Changing a minibinder against GlcG, round by round

The target is the GlcG protein from Pseudomonadota: MAQGDNFTQQSVLTLAGARKAIAAAEAEALKHQWPVVIAVCDAGGNLIALARLDNAQFGSVEVAIAKARSAVAYKRSTKIWDETLHGGRTAVLGLPGLLPSEGGEPVVLNGAIVGGVGVSGVKPGEDGQIARAGVAALS

The starting binder, 91 residues long: MSEEEKRRRKREFIRRLLAIVLLLENASVFARNLSPEERRRFFEDIERMMEEALELAPPEQREDNRRFLEQKKEWAREDVRELVRELEAER

Predicted complex (target, then binder):
Amino acid sequence: MAQGDNFTQQSVLTLAGARKAIAAAEAEALKHQWPVVIAVCDAGGNLIALARLDNAQFGSVEVAIAKARSAVAYKRSTKIWDETLHGGRTAVLGLPGLLPSEGGEPVVLNGAIVGGVGVSGVKPGEDGQIARAGVAALS
Amino acid sequence: MSEEEKRRRKREFIRRLLAIVLLLENASVFARNLSPEERRRFFEDIERMMEEALELAPPEQREDNRRFLEQKKEWAREDVRELVRELEAER
Repeated sequence: MAQGDNFTQQSVLTLAGARKAIAAAEAEALKHQWPVVIAVCDAGGNLIALARLDNAQFGSVEVAIAKARSAVAYKRSTKIWDETLHGGRTAVLGLPGLLPSEGGEPVVLNGAIVGGVGVSGVKPGEDGQIARAGVAALS
Repeated sequence: MSEEEKRRRKREFIRRLLAIVLLLENASVFARNLSPEERRRFFEDIERMMEEALELAPPEQREDNRRFLEQKKEWAREDVRELVRELEAER
């Protein structure tokens, strides 16, 4: 029987979707010979899949995951937070769990956040370019 | 060292790593109103934070993580140099 308004339905990003995003992000990174880590998480911030491209450094693993989680937790590109902080609004440093560096992008389906893509290994602007290529593959 | 302590050290390393990355990737924000001596001290403090964090890193990953943080530090130094040039050009 009906549960009333206590529950609703939400699309779930699948492993197949995460792999598609990773493949597109990888293709973008390889065009520029950028050694990065690409992480994809679900709407809860839990990792679905990760690719560490050859020659990417170990530190990029945790940073990429943190950027993906930040995009989901705050429902927007971490580029927005990066720009806000560089614009002088240092209060964003108080937001729990936020890494305010470009490279994290939300995956949106029908206006709902269903996952996130995070990239680390090069400069934040370049990380962001790779992450956006990954998300674009799911449109 | 017990497996529990290894996991605890790794969690602490990750926490410190992310804090250092935040500082380095946003160095121009933190350095904007600092004097030359204060900017020097800012980077010295970060270097100390890097060494303390690296002591907690898994030994087999320590040098790779050092290279990672050193690369970000060099990019941060360049960002701060560019900031200084822009501020001086506005005088």

The binder meets the target with its first and third helices. On helix 1, I14, L18 and V21 lie against target E62, V63 and A66, while positions 22 to 30 cover a patch that includes target L85, H86, L93, P100 and S101. Helix 3 runs from the target's Q57–S60 stretch to its loop residues V122 and K123.

All structures and outcomes described here are computed predictions, and none comes from an experiment. Each round alters the best design so far, called the template, and is judged against it. Changes always refer to binder residues.

1. Q: Q61, on helix 3, rests against target F58. What does Q61E do? A: Predicted binding is essentially unchanged, and the starting design remains the template. Glutamate also rests against F58, probably because it has nearly the shape of glutamine, and the added charge seems to matter little.

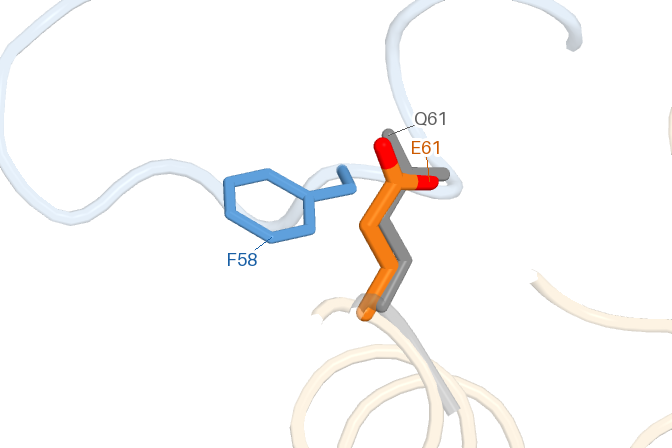
Q61E beside target F58, with the old side chain in gray, the new one in orange and the target in blue. Dashes in these pictures mark polar contacts in a single prediction; the text counts only contacts that most of the models share.

2. Q: On helix 1, F30 leans on target L93. How does F30A fare? A: It is expected to hurt and is set aside. Alanine makes no lasting contact with the target. Binder L22 picks up target L99, but that apparently fails to make up for the lost hydrophobic contact between ring and leucine.

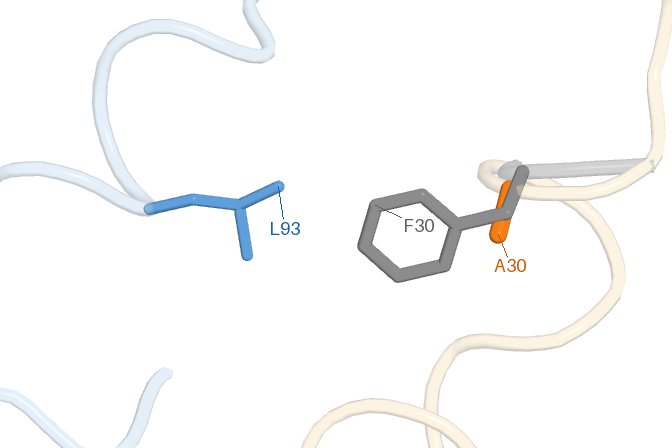
F30A and target L93.

3. Q: S28 on helix 1 grazes target H86, and F68 on helix 3 covers target Q57, G59, S60 and V63. What comes of S28D/F68D? A: The pair is predicted to be highly damaging and is dropped. The binder can no longer be placed reliably on the target. Burying a charge where a ring once sat is a likely cause, although the effects of the two changes cannot be separated.

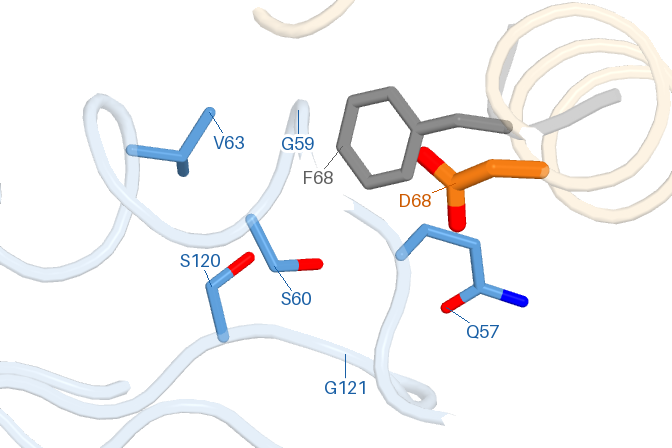
F68D among target Q57, G59, S60 and V63.

4. Q: E25, on helix 1, hydrogen-bonds to target S101, touches P124 and lies near the target's similarly charged D127. What if E25R reverses its charge? A: This variant is predicted to bind far more weakly, so the template keeps E25. No dependable bound structure emerges to show why. In this setting, losing the hydrogen bond or fitting a longer side chain may cost more than any relief from repulsion.

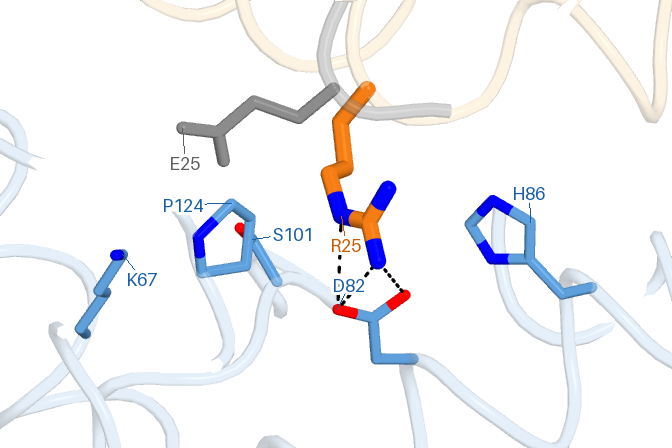
E25R with target K67, D82, H86, S101 and P124.

5. Q: K72, on helix 3, only brushes target V122. What is the effect of K72T? A: Predicted binding is reduced, and lysine stays. Threonine has no stable contact with the target, and binder F68, a turn away, loses target S60. A beta-branched residue suits a helix less well than lysine, so it may disturb the seating of its neighbors.

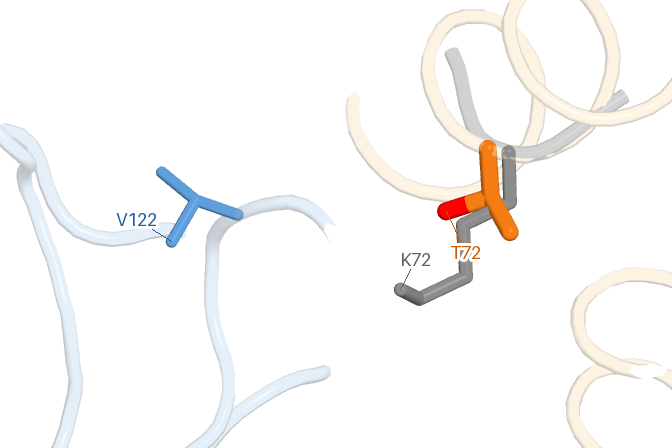
K72T near target V122.

6. Q: Q61 touches target F58, while W75, farther along helix 3, lies against target V122 and K123. How does Q61I/W75D turn out? A: Together the changes are expected to hurt, and neither is kept. I61 still meets F58, but D75 reaches only K123. Binder D64 also loses its contact with target Q57 and its hydrogen bond to the F58 backbone. Helix 3 seems to loosen at both sites, and either change could contribute.

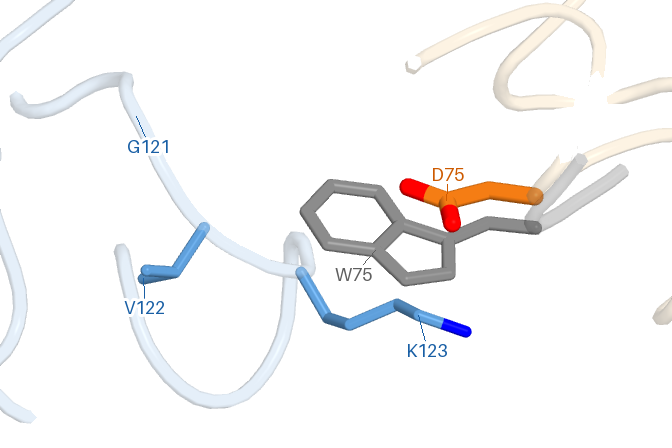
W75D beside target G121, V122 and K123.

7. Q: On helix 3, N65 hydrogen-bonds to the backbone of target G59, and E74 has no regular partner on the target. What happens with N65Q/E74R? A: The pair is predicted to be tolerated, with no clear gain, so the template stands. Glutamine keeps the hydrogen bond and adds contact with target F58, while R74 stays off the interface. Retaining an amide at 65 probably preserves what matters there.

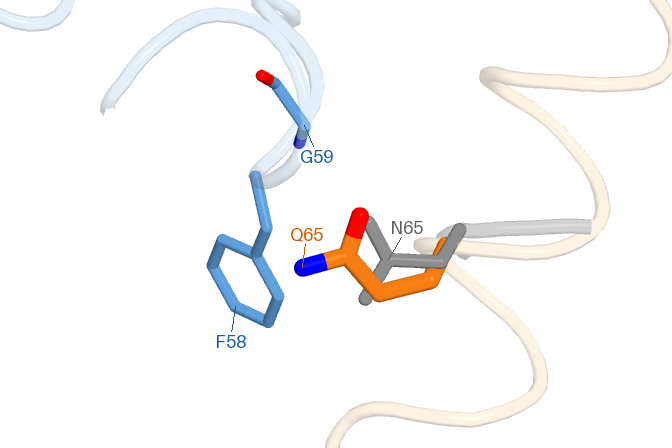
N65Q next to target F58 and G59.

8. Q: N26, on helix 1, sits against target L85 and H86 and hydrogen-bonds to the histidine. What does N26L bring? A: The binder is predicted to bind more weakly, and the change is discarded. Leucine keeps L85 but gives up H86, although binder L22 gains target L99. It appears to sacrifice a hydrogen bond without covering enough new surface in return.

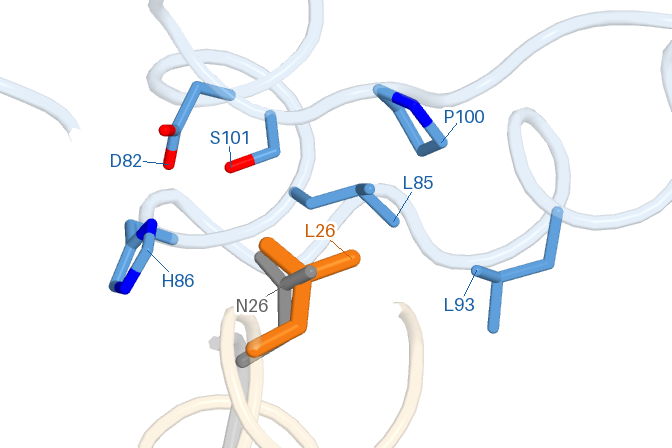
N26L with target D82, L85, H86, L93, P100 and S101.

9. Q: N26 again starts against target L85 and H86, with its hydrogen bond to H86. What about N26F? A: Predicted binding is improved, and N26F enters the template. The ring keeps both neighbors and extends to target D82 and P100. Meanwhile binder E25 eases away from target S101, P124 and D127, though its hydrogen bond to S101 survives. Unlike leucine, a broad, flat ring may bury enough surface to repay the lost bond to H86.

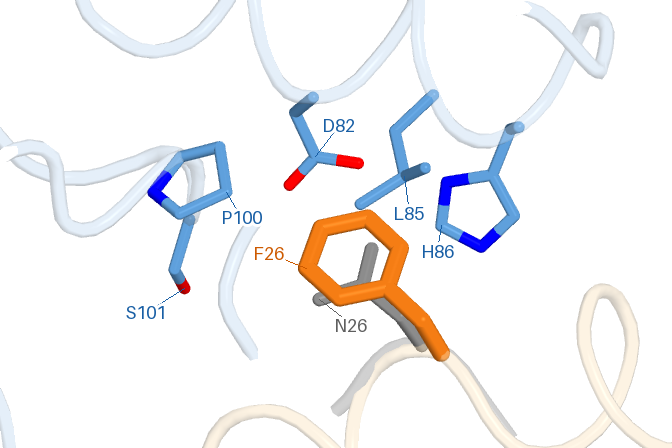
N26F with target D82, L85, H86, P100 and S101.

10. Q: In the new template, Q61 still lies against target F58. How does Q61W do? A: It is expected to hurt badly and is not adopted. The prediction finds no convincing placement for the binder. Aromatic rings often pair well, but tryptophan may simply be too bulky for a spot that accepts glutamine and glutamate.

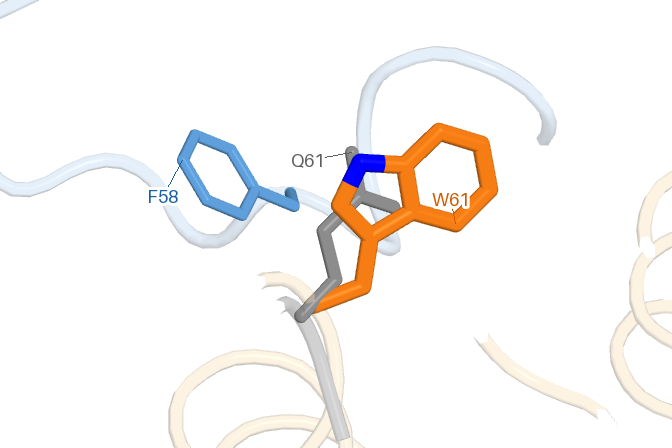
Q61W and target F58.

11. Q: W75 spans V122 and K123 in the target's loop. What follows from W75Y? A: The change is predicted to be damaging, so tryptophan remains. Tyrosine touches K123 but misses V122, as aspartate does in round 6. This suggests that the position needs the breadth of tryptophan's double ring to reach both.

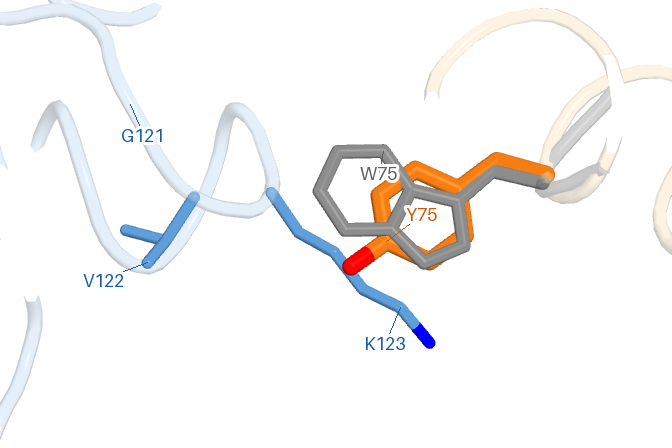
W75Y beside target G121, V122 and K123.

12. Q: F68 lies across target Q57, G59, S60 and V63. What is the result of F68L? A: Predicted binding is sharply reduced, and F68 is retained. The binder settles in a different arrangement, with L68 against target L93. With round 3, this suggests that the original arrangement depends on a flat ring, which can lie close over a glycine. Hydrophobicity alone seems insufficient.

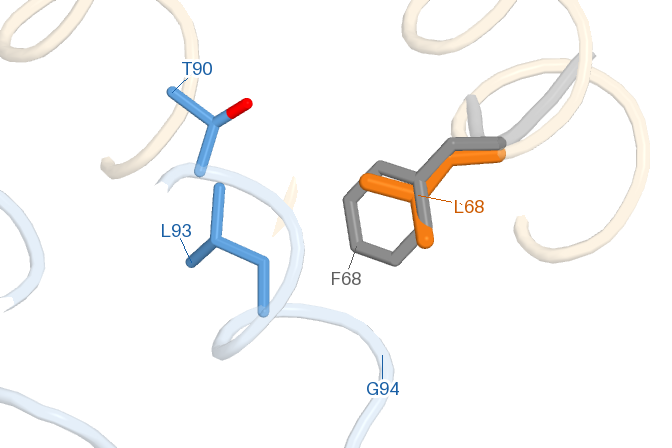
F68L near target T90, L93 and G94, with the old binder laid onto the new pose.

13. Q: L22, on helix 1, presses against target L93 and P100. Where does L22V lead? A: The variant is predicted to bind more tightly and becomes the template, carrying L22V/N26F. Valine only skims target L93, L99 and P100, and binder V29 loses target L85, so the contacts do not explain the gain. Possibly a smaller residue leaves more room for binder F26, one turn away.

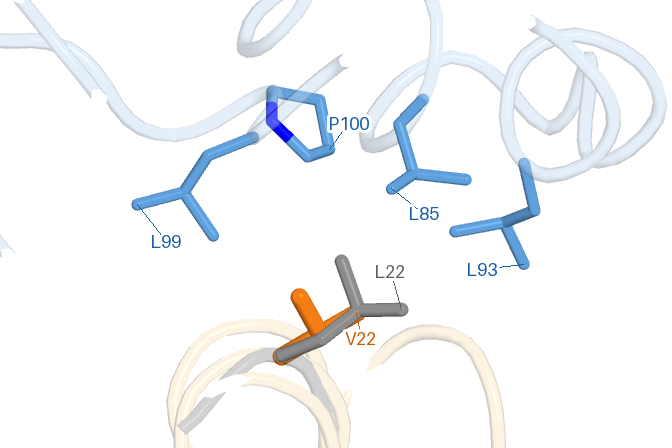
L22V among target L85, L93, L99 and P100.

14. Q: E25 now holds just its hydrogen bond to target S101, and Q61 touches target F58. What does E25R/Q61E do? A: The pair is predicted to be advantageous, and both changes join the template. R25 forms a salt bridge with target D82 and lies along S101 and P124, while E61 stays on F58. The salt bridge is a plausible source of the gain, yet on the starting design E25R alone is expected to hurt badly and Q61E alone to be neutral. Arginine may therefore need binder F26, V22, E61 or some combination, and neither change can take sole credit.

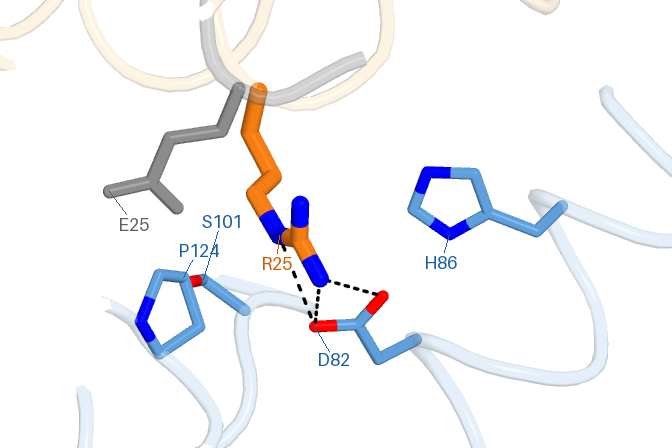
E25R with target D82, H86, S101 and P124.

15. Q: N65 makes its hydrogen bond to the backbone of target G59. How does N65H compare? A: This design is predicted to bind much more weakly, so asparagine stays. Histidine loses the bond and hardly reaches target F58 and G59. Its rigid ring probably cannot place a donor where the amides of asparagine and glutamine can.

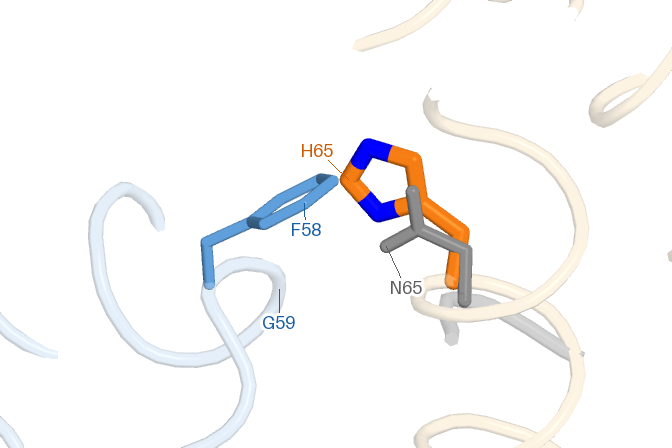
N65H next to target F58 and G59.

16. Q: L34 sits in a binder loop, with no persistent target contact. What happens with L34M? A: Predicted binding stays about level, and the template keeps leucine. Methionine does not engage the target either, so this swap of similar hydrophobic residues likely has little bearing on the interface.

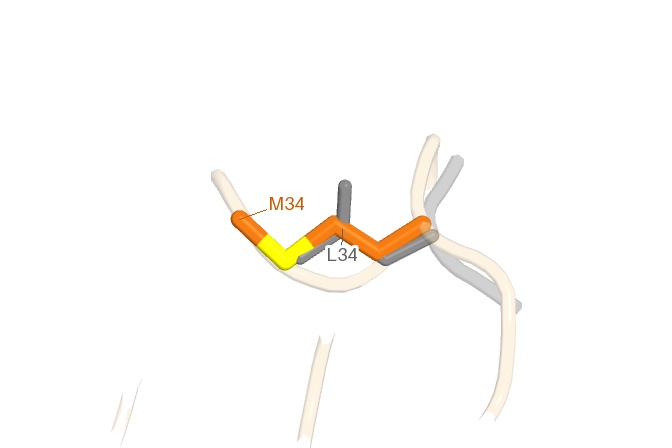
L34M, with no target residue close enough to be drawn.

17. Q: F30 still leans on target L93. What does F30A do in the present template? A: This time it is predicted to be tolerated, though without a gain it is not carried forward. Alanine again loses L93, but binder F26 shifts from target D82, H86 and P100 to T90 and L93, and binder R25 picks up H86. The ring at 26, absent in round 2, appears to stand in for the missing one.

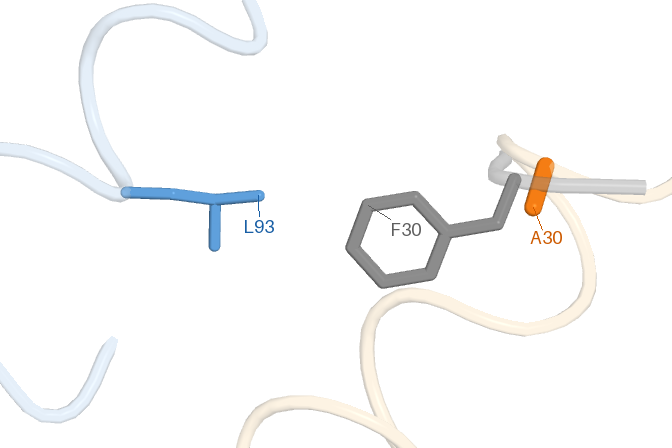
F30A beside target L93.

18. Q: E78, on helix 3, forms a salt bridge with target K123. How does E78L fare? A: It is predicted to be severely damaging, and the template stays as it is. No reliable bound arrangement is found. Leucine cannot pair with lysine's charge, which suggests that the salt bridge helps hold this end of the helix in place.

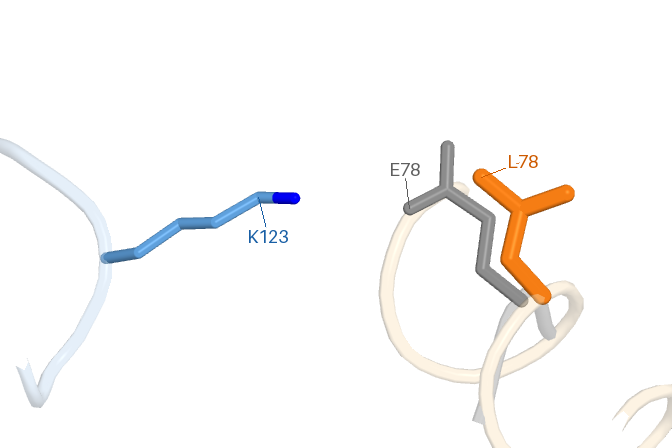
E78L near target K123, with the variant laid onto the earlier design's pose.

The best design is the template from round 14, which carries L22V/E25R/N26F/Q61E. It is predicted to bind far more tightly than the starting binder, and its interface is modelled with confidence.

Its sequence: MSEEEKRRRKREFIRRLLAIVVLLRFASVFARNLSPEERRRFFEDIERMMEEALELAPPEEREDNRRFLEQKKEWAREDVRELVRELEAER

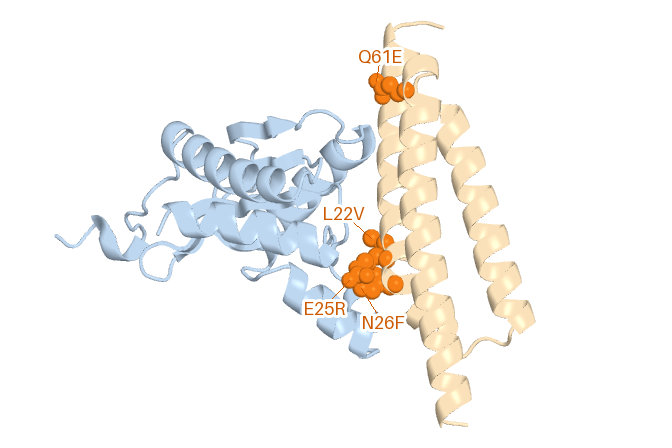
The final complex, with the target in pale blue, the binder in pale orange and the side chains that differ from the start as orange spheres.

On helix 3, the predictions favor a phenylalanine at 68 over target Q57, G59, S60 and V63, and an amide at 65 to bond with the backbone of target G59. Binder D64 adds a hydrogen bond to the neighboring F58 backbone. The target's V122–K123 loop is best served by a broad tryptophan at 75 and a negative charge at 78, with lysine preferred to threonine at 72. Position 61 accepts glutamine or glutamate.

On helix 1, they favor an aromatic ring at 26 against target L85, H86 and P100, a small hydrophobic residue beside it at 22, and cover for target L93, which F30 supplies. Arginine at 25 can pair with target D82, but is favored only in the company of the other retained changes. Binder I14, L17, L18 and V21 extend the hydrophobic face, though no round tests them.

The predictions argue against leucine at 26 or 68, smaller side chains at 75, tryptophan at 61, histidine at 65, leucine in place of the charge at 78, and probably a buried charge at 68. They also favor judging each change alongside its neighbors, since at positions 25 and 30 the same substitution fares differently on different templates.